The target is a beta-lactamase-inhibitor-like PepSY-like domain-containing protein from Sutterella megalosphaeroides.

Target sequence: MADAVPEVVRAYVQTTFGDIPRIEWDFDEDTNTFEADFELAGDREVELRIRPDGTLFSAKEDVPASEIPEYVKAAALKEIPGARILGANKLTDRTGTVLWDVGLRATNNGRFYRNVRIPEQQLKR

Starting binder, a nanobody, numbered straight through like the target: QVQLQESGGGLVQAGGSLRLSCAASGSISKFNTVGWYRQAPGKQREFVAISSRRRINYAGSVKGRFTISRDNAKNTVYLQMNSLEPEDTAVYYCNVERGLDSYWGQGTQVTVSA

The predicted pose of the binder on its target:
């Protein structure tokens, strides 16, 4: 079934993420997309949905706290002051719009985990 | 459109067990992530257990006592809750995610008496 994945779809992954040794492929009939599921270094999971013509439908990428943009971390902490940032998922939709789904632990209750979605800031004034 | 319905909640004495079920209106094998969350009165909803393709994670307060599982043939997600404590009293919600979409159930009440 891996040979049923169009070359242009495989090329999207190669071009964007480089050589990935093991990709779990599936097909989503509801959205007519190929799903690529794989890991980057540091156990960072990536989930892509790619149209048959090679264009991106959606992406979900694990991002460690150290690689989250500072403005995203600041916005998340503004929403939940005093929380600890655990990491994020970088979410890209079919229009290319990016949201950061930031994972936080509430400081006042060490057992409560929260997520806050922060739009990617466009650098325009 | 995925609909989720939780069941299996109820009243139980401390130290007891319950098994929650979450029936989906569609195939759950298509969902990358399934999970359970809970909300006690006057508190915010909190993570309990999440099962993704590669990992299962538990909140520290339930680790070793609760077990998430799923049965794709029955389109059902489960939460086995053992050694229940009064602090586990909450409404429990199941959640499934696919791509950027997230779906929630209506919740089932779990009450643990001392």
């Amino acid at each position: 079934m891996a040979d049923a994945v169009p070359e242009v779809v495989r090329a999207y992954v190669q071009t964007t993420f480089g050589d990935i040794p093991r990709i779990e492929w599936d097909f989503d009939e509801d959205t007519n997309t190929f799903e690529a599921d794989f890991e980057l270094a540091g156990d960072r999971e990536v989930e892509l949905r790619i149209r048959p013509d090679g264009t991106l439908f959606s992406a979900k990428e694990d991002v460690p706290a150290s690689e989250i943009p500072e403005y995203v971390k600041a916005a998340a902490l503004k929403e939940i002051p005093g929380a600890r940032i655990l990491g994020a998922n970088k979410l890209t939709d079919r229009t290319g719009t990016v949201l950061w789904d930031v994972g936080l632990r509430a400081t006042n209750n060490g057992r409560f985990y929260r997520n806050v979605r922060i739009p990617e800031q466009q650098l325009k004034r | 459109q995925v609909q989720l319905q939780e069941s299996g909640g109820g009243l139980v004495q401390a130290g007891g067990s319950l098994r929650l079920s979450c029936a989906a209106s569609g195939s759950i094998s298509k969902f990358n992530t399934v999970g359970w969350y809970r909300q006690a009165p006057g508190k915010q909803r909190e993570f309990v257990a999440i099962s993704s393709r590669r990992r299962i994670n538990y909140a520290g307060s339930v680790k070793g006592r609760f077990t998430i599982s799923r049965d794709n043939a029955k389109n059902t997600v489960y939460l086995q809750m053992n050694s229940l404590e009064p602090e586990d009293t909450a409404v429990y919600y199941c959640n499934v995610e696919r791509g950027l979409d997230s779906y929630w159930g209506q919740g089932t009440q779990v009450t643990v008496s001392a």

Structures and binding outcomes alike were computed from modelled complexes of the two proteins; none was measured.

## Variant 1: R54H and L100P

R54H, in CDR2, and L100P, in CDR3, were made together in the starting design. The result was a predicted gain, and this variant became the template. R54 had formed salt bridges with the target's E24, D37 and E39, while H54 only packed against E39 and E45. P100 kept L100's packing on S58 and D93 but lost L91. Those losses don't explain the gain. A new salt bridge from the binder's K30 to the target's D28 may have contributed, and the two edits can't be separated.

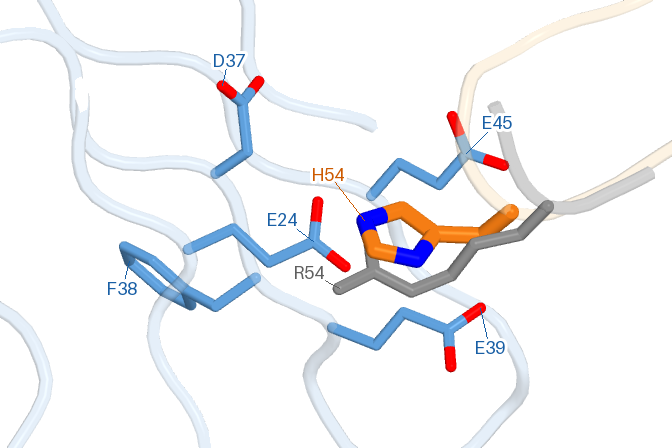
R54H in close-up, with the old side chain gray, the new one orange and the target's E24, D37, F38, E39 and E45 blue. In every panel, a dashed line is a polar contact in that particular model; the discussion ignores those that don't recur across predictions.

## Variant 2: N32Q and S52R

N32Q, in CDR1, and S52R, in CDR2, were predicted to be harmless together, with no real change, so the template stayed. N32 had hydrogen-bonded to the target's E35, D37 and E47; Q32 kept only the bond to D37, along with packing on E47. S52 had hydrogen-bonded to E45, whereas R52 made salt bridges with E45 and D62 but sat close to the like-charged K60. Gains and losses probably offset each other.

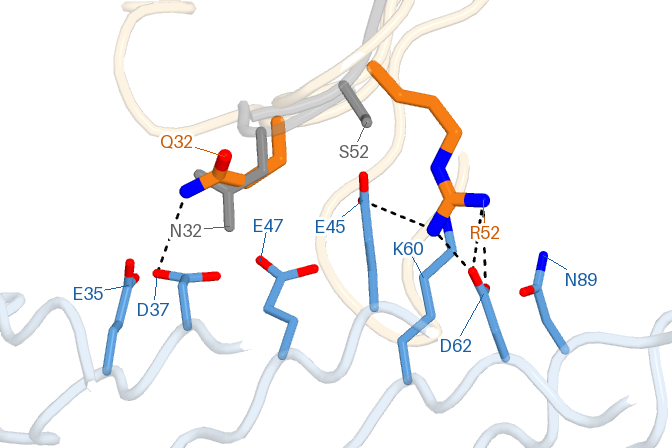
N32Q and S52R beside the target's E35, D37, E45, E47, K60 and D62.

## Variant 3: R98Y and G99D

Two neighbors in CDR3 changed here, R98Y and G99D, and the outcome was a large predicted loss. The template was kept. R98 had held salt bridges with the target's D28 and E35, and G99 had hydrogen-bonded to E47 through its backbone. The model didn't place either new residue reliably, so their contacts can't be read. The pair removed a positive charge and added a negative one near acidic residues, which likely hurt.

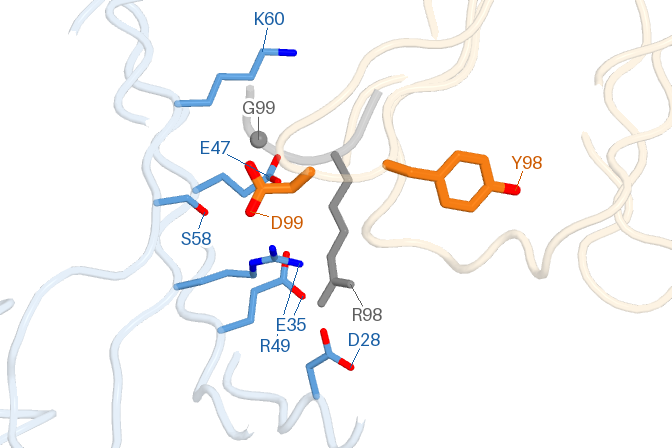
R98Y and G99D laid onto the earlier design's pose, near the target's D28, E35, E47 and R49.

## Variant 4: P100Y

P100Y, a single edit in CDR3, was predicted to be very harmful, and the template stayed as it was. P100 had packed on the target's S58 and D93. Y100 had no dependable position in the model. Tyrosine is much larger than proline, so it may simply not have fit here, and with no second edit the loss belongs to this change.

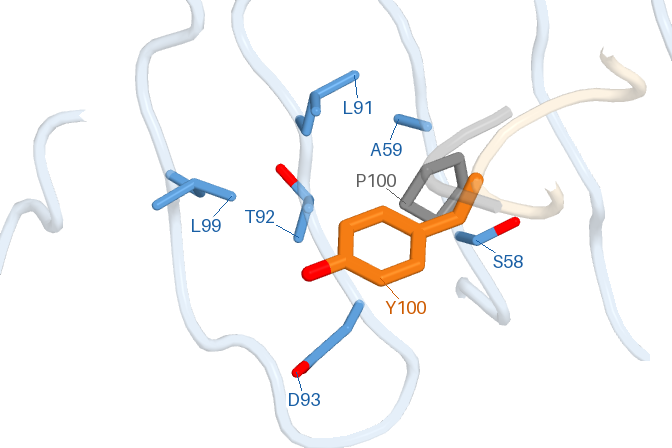
P100Y near the target's S58, L91, T92 and D93.

## Variant 5: K30M and R55P

K30M, in CDR1, came with R55P, in CDR2. Together they brought a large predicted loss, leaving the template unchanged. K30 had made salt bridges with the target's D28 and D30; R55 had packed on D43 and hydrogen-bonded to E45 through its backbone. Neither replacement was placed with confidence. Both edits removed positive charge facing acidic residues, a likely cause, though the pair doesn't show which mattered more.

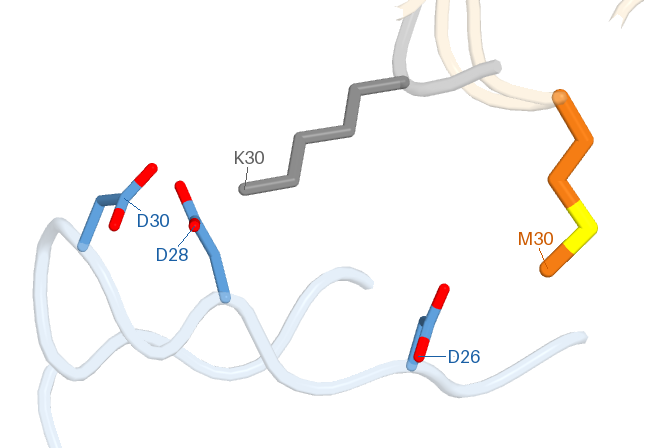
K30M laid onto the earlier design's pose, near the target's D26, D28 and D30.

## Variant 6: K30N

K30N changed the same CDR1 lysine alone, and it too was predicted to be very harmful. The template held. Asparagine is polar but uncharged, so it couldn't replace the salt bridges to the target's D28 and D30, and its own position was uncertain. This single edit suggests that the lysine's charge mattered in this template.

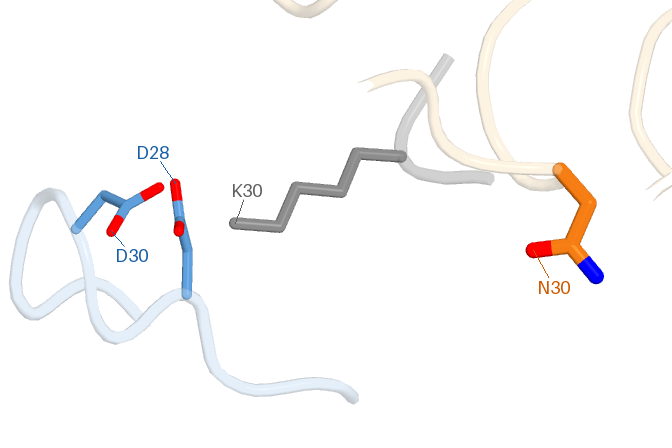
K30N laid onto the earlier design's pose, near the target's D28 and D30.

## Variant 7: T33N

T33N, also in CDR1, gave a predicted loss, plain rather than large, and wasn't carried forward. T33 had only brushed the target's K60, and N33 touched K60 and E45 just as lightly. Contacts this slight don't explain the loss.

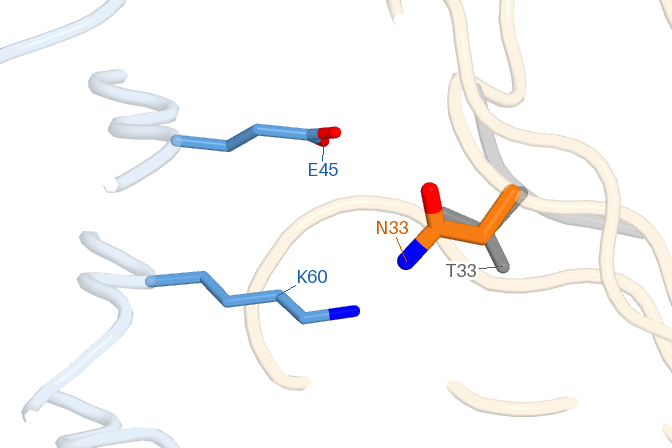
T33N beside the target's E45 and K60.

## Variant 8: H54Y and S102D

H54Y, in CDR2, and S102D, in CDR3, were tried together, with a large predicted loss. The template remained in place. H54 had packed on the target's E39 and E45, while S102 had no lasting contact with the target. Neither new side chain had a trustworthy position, so the contacts can't say whether the tyrosine, the added negative charge or both did the damage.

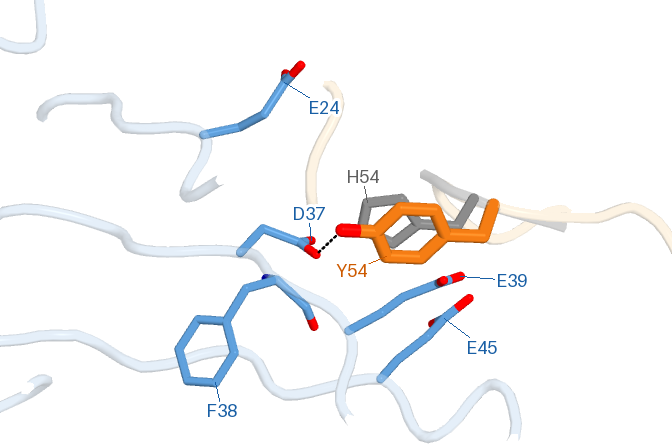
H54Y near the target's E24, D37, F38, E39 and E45.

## Variant 9: H54K and R55N

H54K and R55N, adjacent in CDR2, made no real difference: the pair was predicted to be harmless, and the template was retained. K54 gained a salt bridge with the target's E39 and still packed on E45. N55 lost R55's packing on D43 and its backbone hydrogen bond to E45. Contacts from the binder's S52, E97 and G99 to the target's E45, K60 and E47 also disappeared. The positive charge gained at 54 may have made up for the one lost at 55.

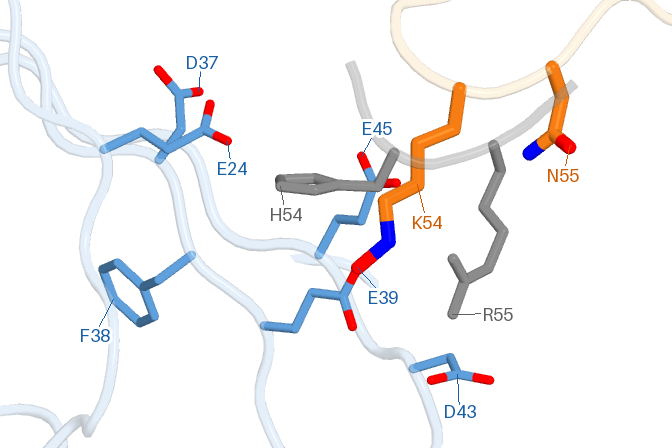
H54K and R55N near the target's D37, E39, D43 and E45.

## Variant 10: N32R and P100Y

N32R, in CDR1, was joined by P100Y, in CDR3. The outcome was a predicted loss, and the template didn't change. N32 had hydrogen-bonded to the target's E35, D37 and E47, and P100 had packed on S58 and D93; the model was unsure of both replacements. Since P100Y had been very harmful alone, the bulky tyrosine probably accounts for much of this loss. The effect of R32 stays hidden.

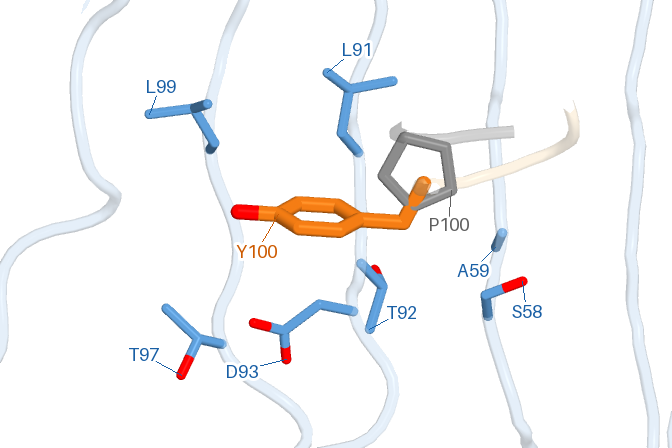
P100Y near the target's S58, L91, T92 and D93.

## Variant 11: N32S and R98T

With N32S in CDR1 and R98T in CDR3, the prediction was a large loss, so the template carried on unchanged. N32 had hydrogen-bonded to the target's E35, D37 and E47, and R98 had formed salt bridges with D28 and E35. S32 and T98 weren't positioned reliably. Both are short and uncharged, and losing the arginine's charge is a likely part of the harm, but the edits weren't tested apart.

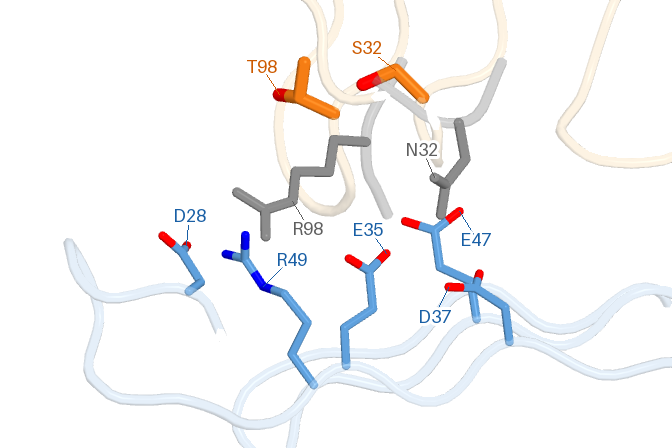
N32S and R98T laid onto the earlier design's pose, near the target's D28, E35, D37, E47 and R49.

## Variant 12: N32R and H54R

N32R, in CDR1, and H54R, which restored the starting arginine in CDR2, were together a predicted gain. This variant became the new template. R32 exchanged N32's hydrogen bonds for a salt bridge with the target's D37, and packed on D37 and E47. R54 formed salt bridges with D37 and E39, packed on F38 and E39, and hydrogen-bonded to E45 through its backbone. Two added positive charges facing acidic residues probably helped, though the credit can't be divided.

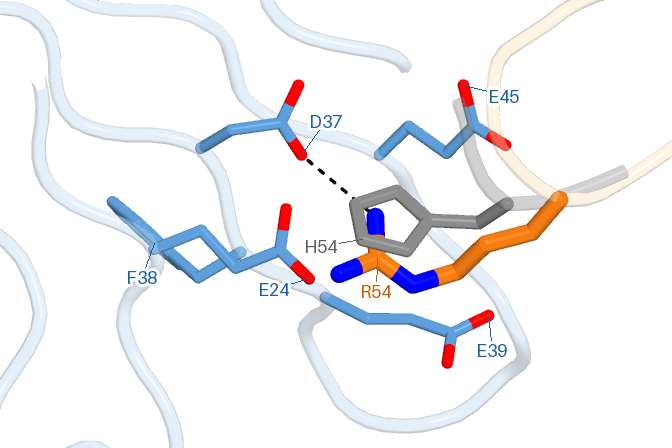
H54R near the target's E24, D37, F38, E39 and E45.

## Variant 13: R98K and S102Y

R98K and S102Y, both in CDR3, led to a large predicted loss, and the template was kept. R98 had made salt bridges with the target's D28 and E35, while S102 had only grazed R117. Neither new residue was confidently placed. Lysine keeps the positive charge, so lost charge can't be the reason. Tyrosine's extra bulk at 102 may be, but the contacts don't settle it.

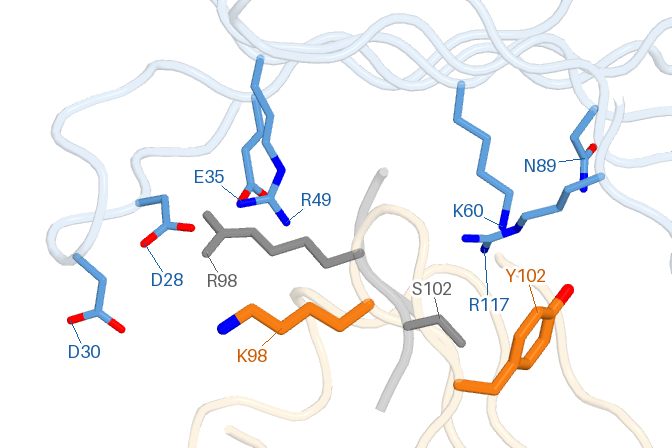
R98K and S102Y near the target's D28, E35, R49 and R117.

## Variant 14: R55K and P100M

R55K, in CDR2, and P100M, in CDR3, were predicted to be very harmful as a pair; the template stayed. R55 had formed salt bridges with the target's E39 and D43, but K55 only skimmed D43. M100 kept P100's packing on D93 and added L91, yet lost S58 and T92. The missing salt bridges offer a likely reason, although the methionine may share the blame.

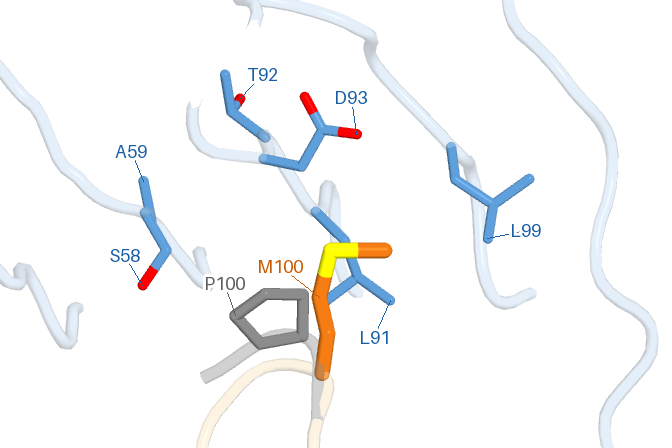
P100M near the target's S58, L91, T92 and D93.

## Variant 15: R53E and S102T

R53E, in CDR2, and S102T, in CDR3, produced a large predicted loss, and neither was carried forward. R53 had made salt bridges with the target's E24 and D37; S102 had just touched R117. The new residues' positions were unclear. Glutamate puts a negative charge where the target is already negative, so repulsion is the likelier cause, though S102T wasn't tested alone.

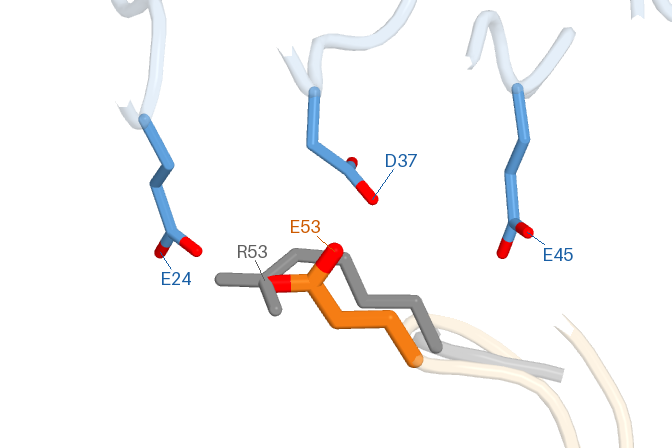
R53E laid onto the earlier design's pose, near the target's E24, D37 and E45.

## Variant 16: R54V and P100T

R54V, in CDR2, and P100T, in CDR3, were another pair with a large predicted loss, and the template was unchanged. V54 still packed on the target's E39 and kept the backbone hydrogen bond to E45, but lost the salt bridges with D37 and E39 and the packing on F38. T100 exchanged P100's contacts with S58, T92 and D93 for L91 alone. Valine's side chain is neither charged nor polar, which probably suits this acidic patch poorly; the threonine's share is unknown.

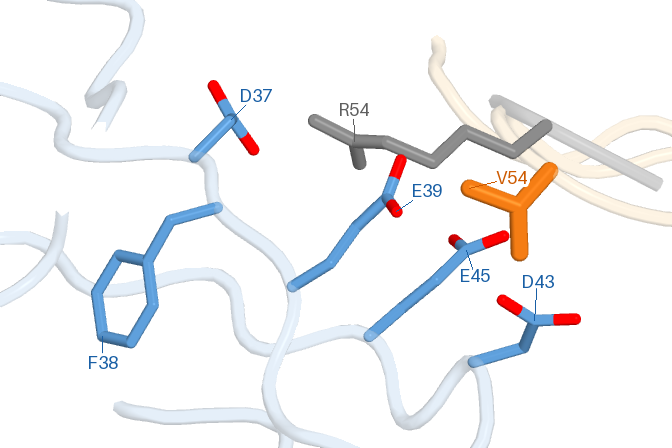
R54V near the target's D37, F38, E39, D43 and E45.

## Variant 17: E97Q and G99Q

E97Q and G99Q, both in CDR3, were predicted to be very harmful together, so the template persisted. E97 had formed a salt bridge with the target's K60, and G99 had hydrogen-bonded to E47 through its backbone. Neither glutamine was placed dependably. Q97 has no charge with which to pair with K60, a plausible reason, but the larger side chain at 99 could matter as well.

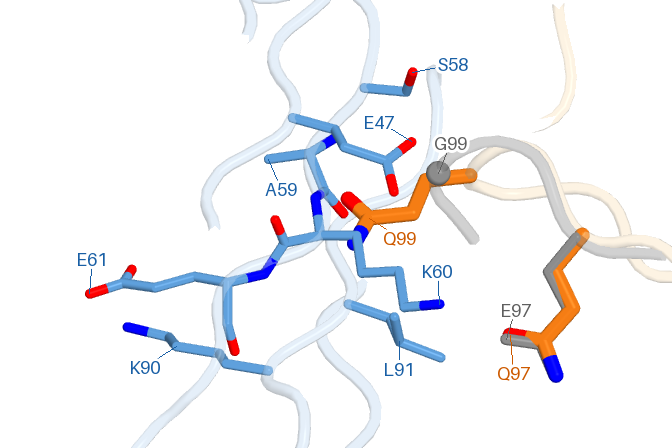
E97Q and G99Q laid onto the earlier design's pose, near the target's E47 and K60.

## Variant 18: R54Y

R54Y, a single edit in CDR2, brought a large predicted gain and became the template. R54's salt bridges with the target's D37 and E39 were gone. In their place, Y54 packed on E24, D37, F38, E39 and E45, and its side chain hydrogen-bonded to the backbone of D37 and F38. The backbone hydrogen bond to E45 remained. An aromatic ring with a polar hydroxyl probably suited this mixed surface better than charge alone. H54Y had failed earlier, but alongside S102D and with N32 rather than R32.

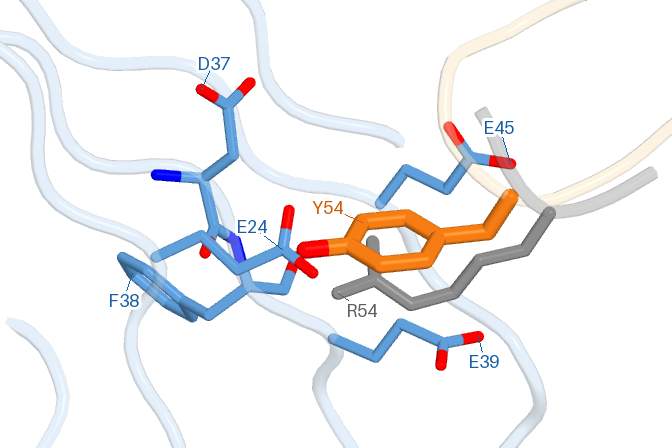
R54Y near the target's E24, D37, F38, E39 and E45.

## The best design

This last variant was the best overall, with a large predicted gain over the start. It carries N32R, R54Y and L100P.

Final binder: QVQLQESGGGLVQAGGSLRLSCAASGSISKFRTVGWYRQAPGKQREFVAISSRYRINYAGSVKGRFTISRDNAKNTVYLQMNSLEPEDTAVYYCNVERGPDSYWGQGTQVTVSA

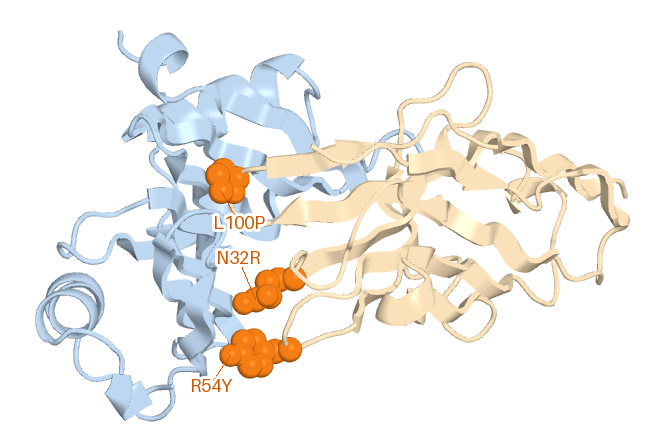
The whole final complex, with the target pale blue, the binder pale orange and the side chains that differ from the start as orange spheres.

## What this target wants from a binder

The predictions favor a binder that meets the target's acidic strands with positive charge and one well-placed aromatic residue. Position 54 carries the clearest lesson: tyrosine, tested alone, beat arginine once R32 was present. Around it, R32, R53 and R55 pair with acidic residues from E24 to E45. Arginine at 32 looks useful, but it was never tested alone. Glutamate at 53 is best avoided, and 55 is less certain, since asparagine there was harmless alongside H54K.

In CDR3, the predictions favor keeping R98 for D28 and E35, E97 for K60, and the small G99 beside E47. Every change at these positions came with a large loss, but always in a pair. Proline suits position 100: tyrosine was very harmful alone, while methionine and threonine failed only in company. S102 is also safer left alone, with the same doubt about paired edits.

In CDR1, K30 and T33 are better kept. Replacing K30 with asparagine alone was very harmful, even though its salt bridge isn't among the final design's main contacts. Above all, avoid adding negative charge opposite the acidic strands, or bulk at position 100.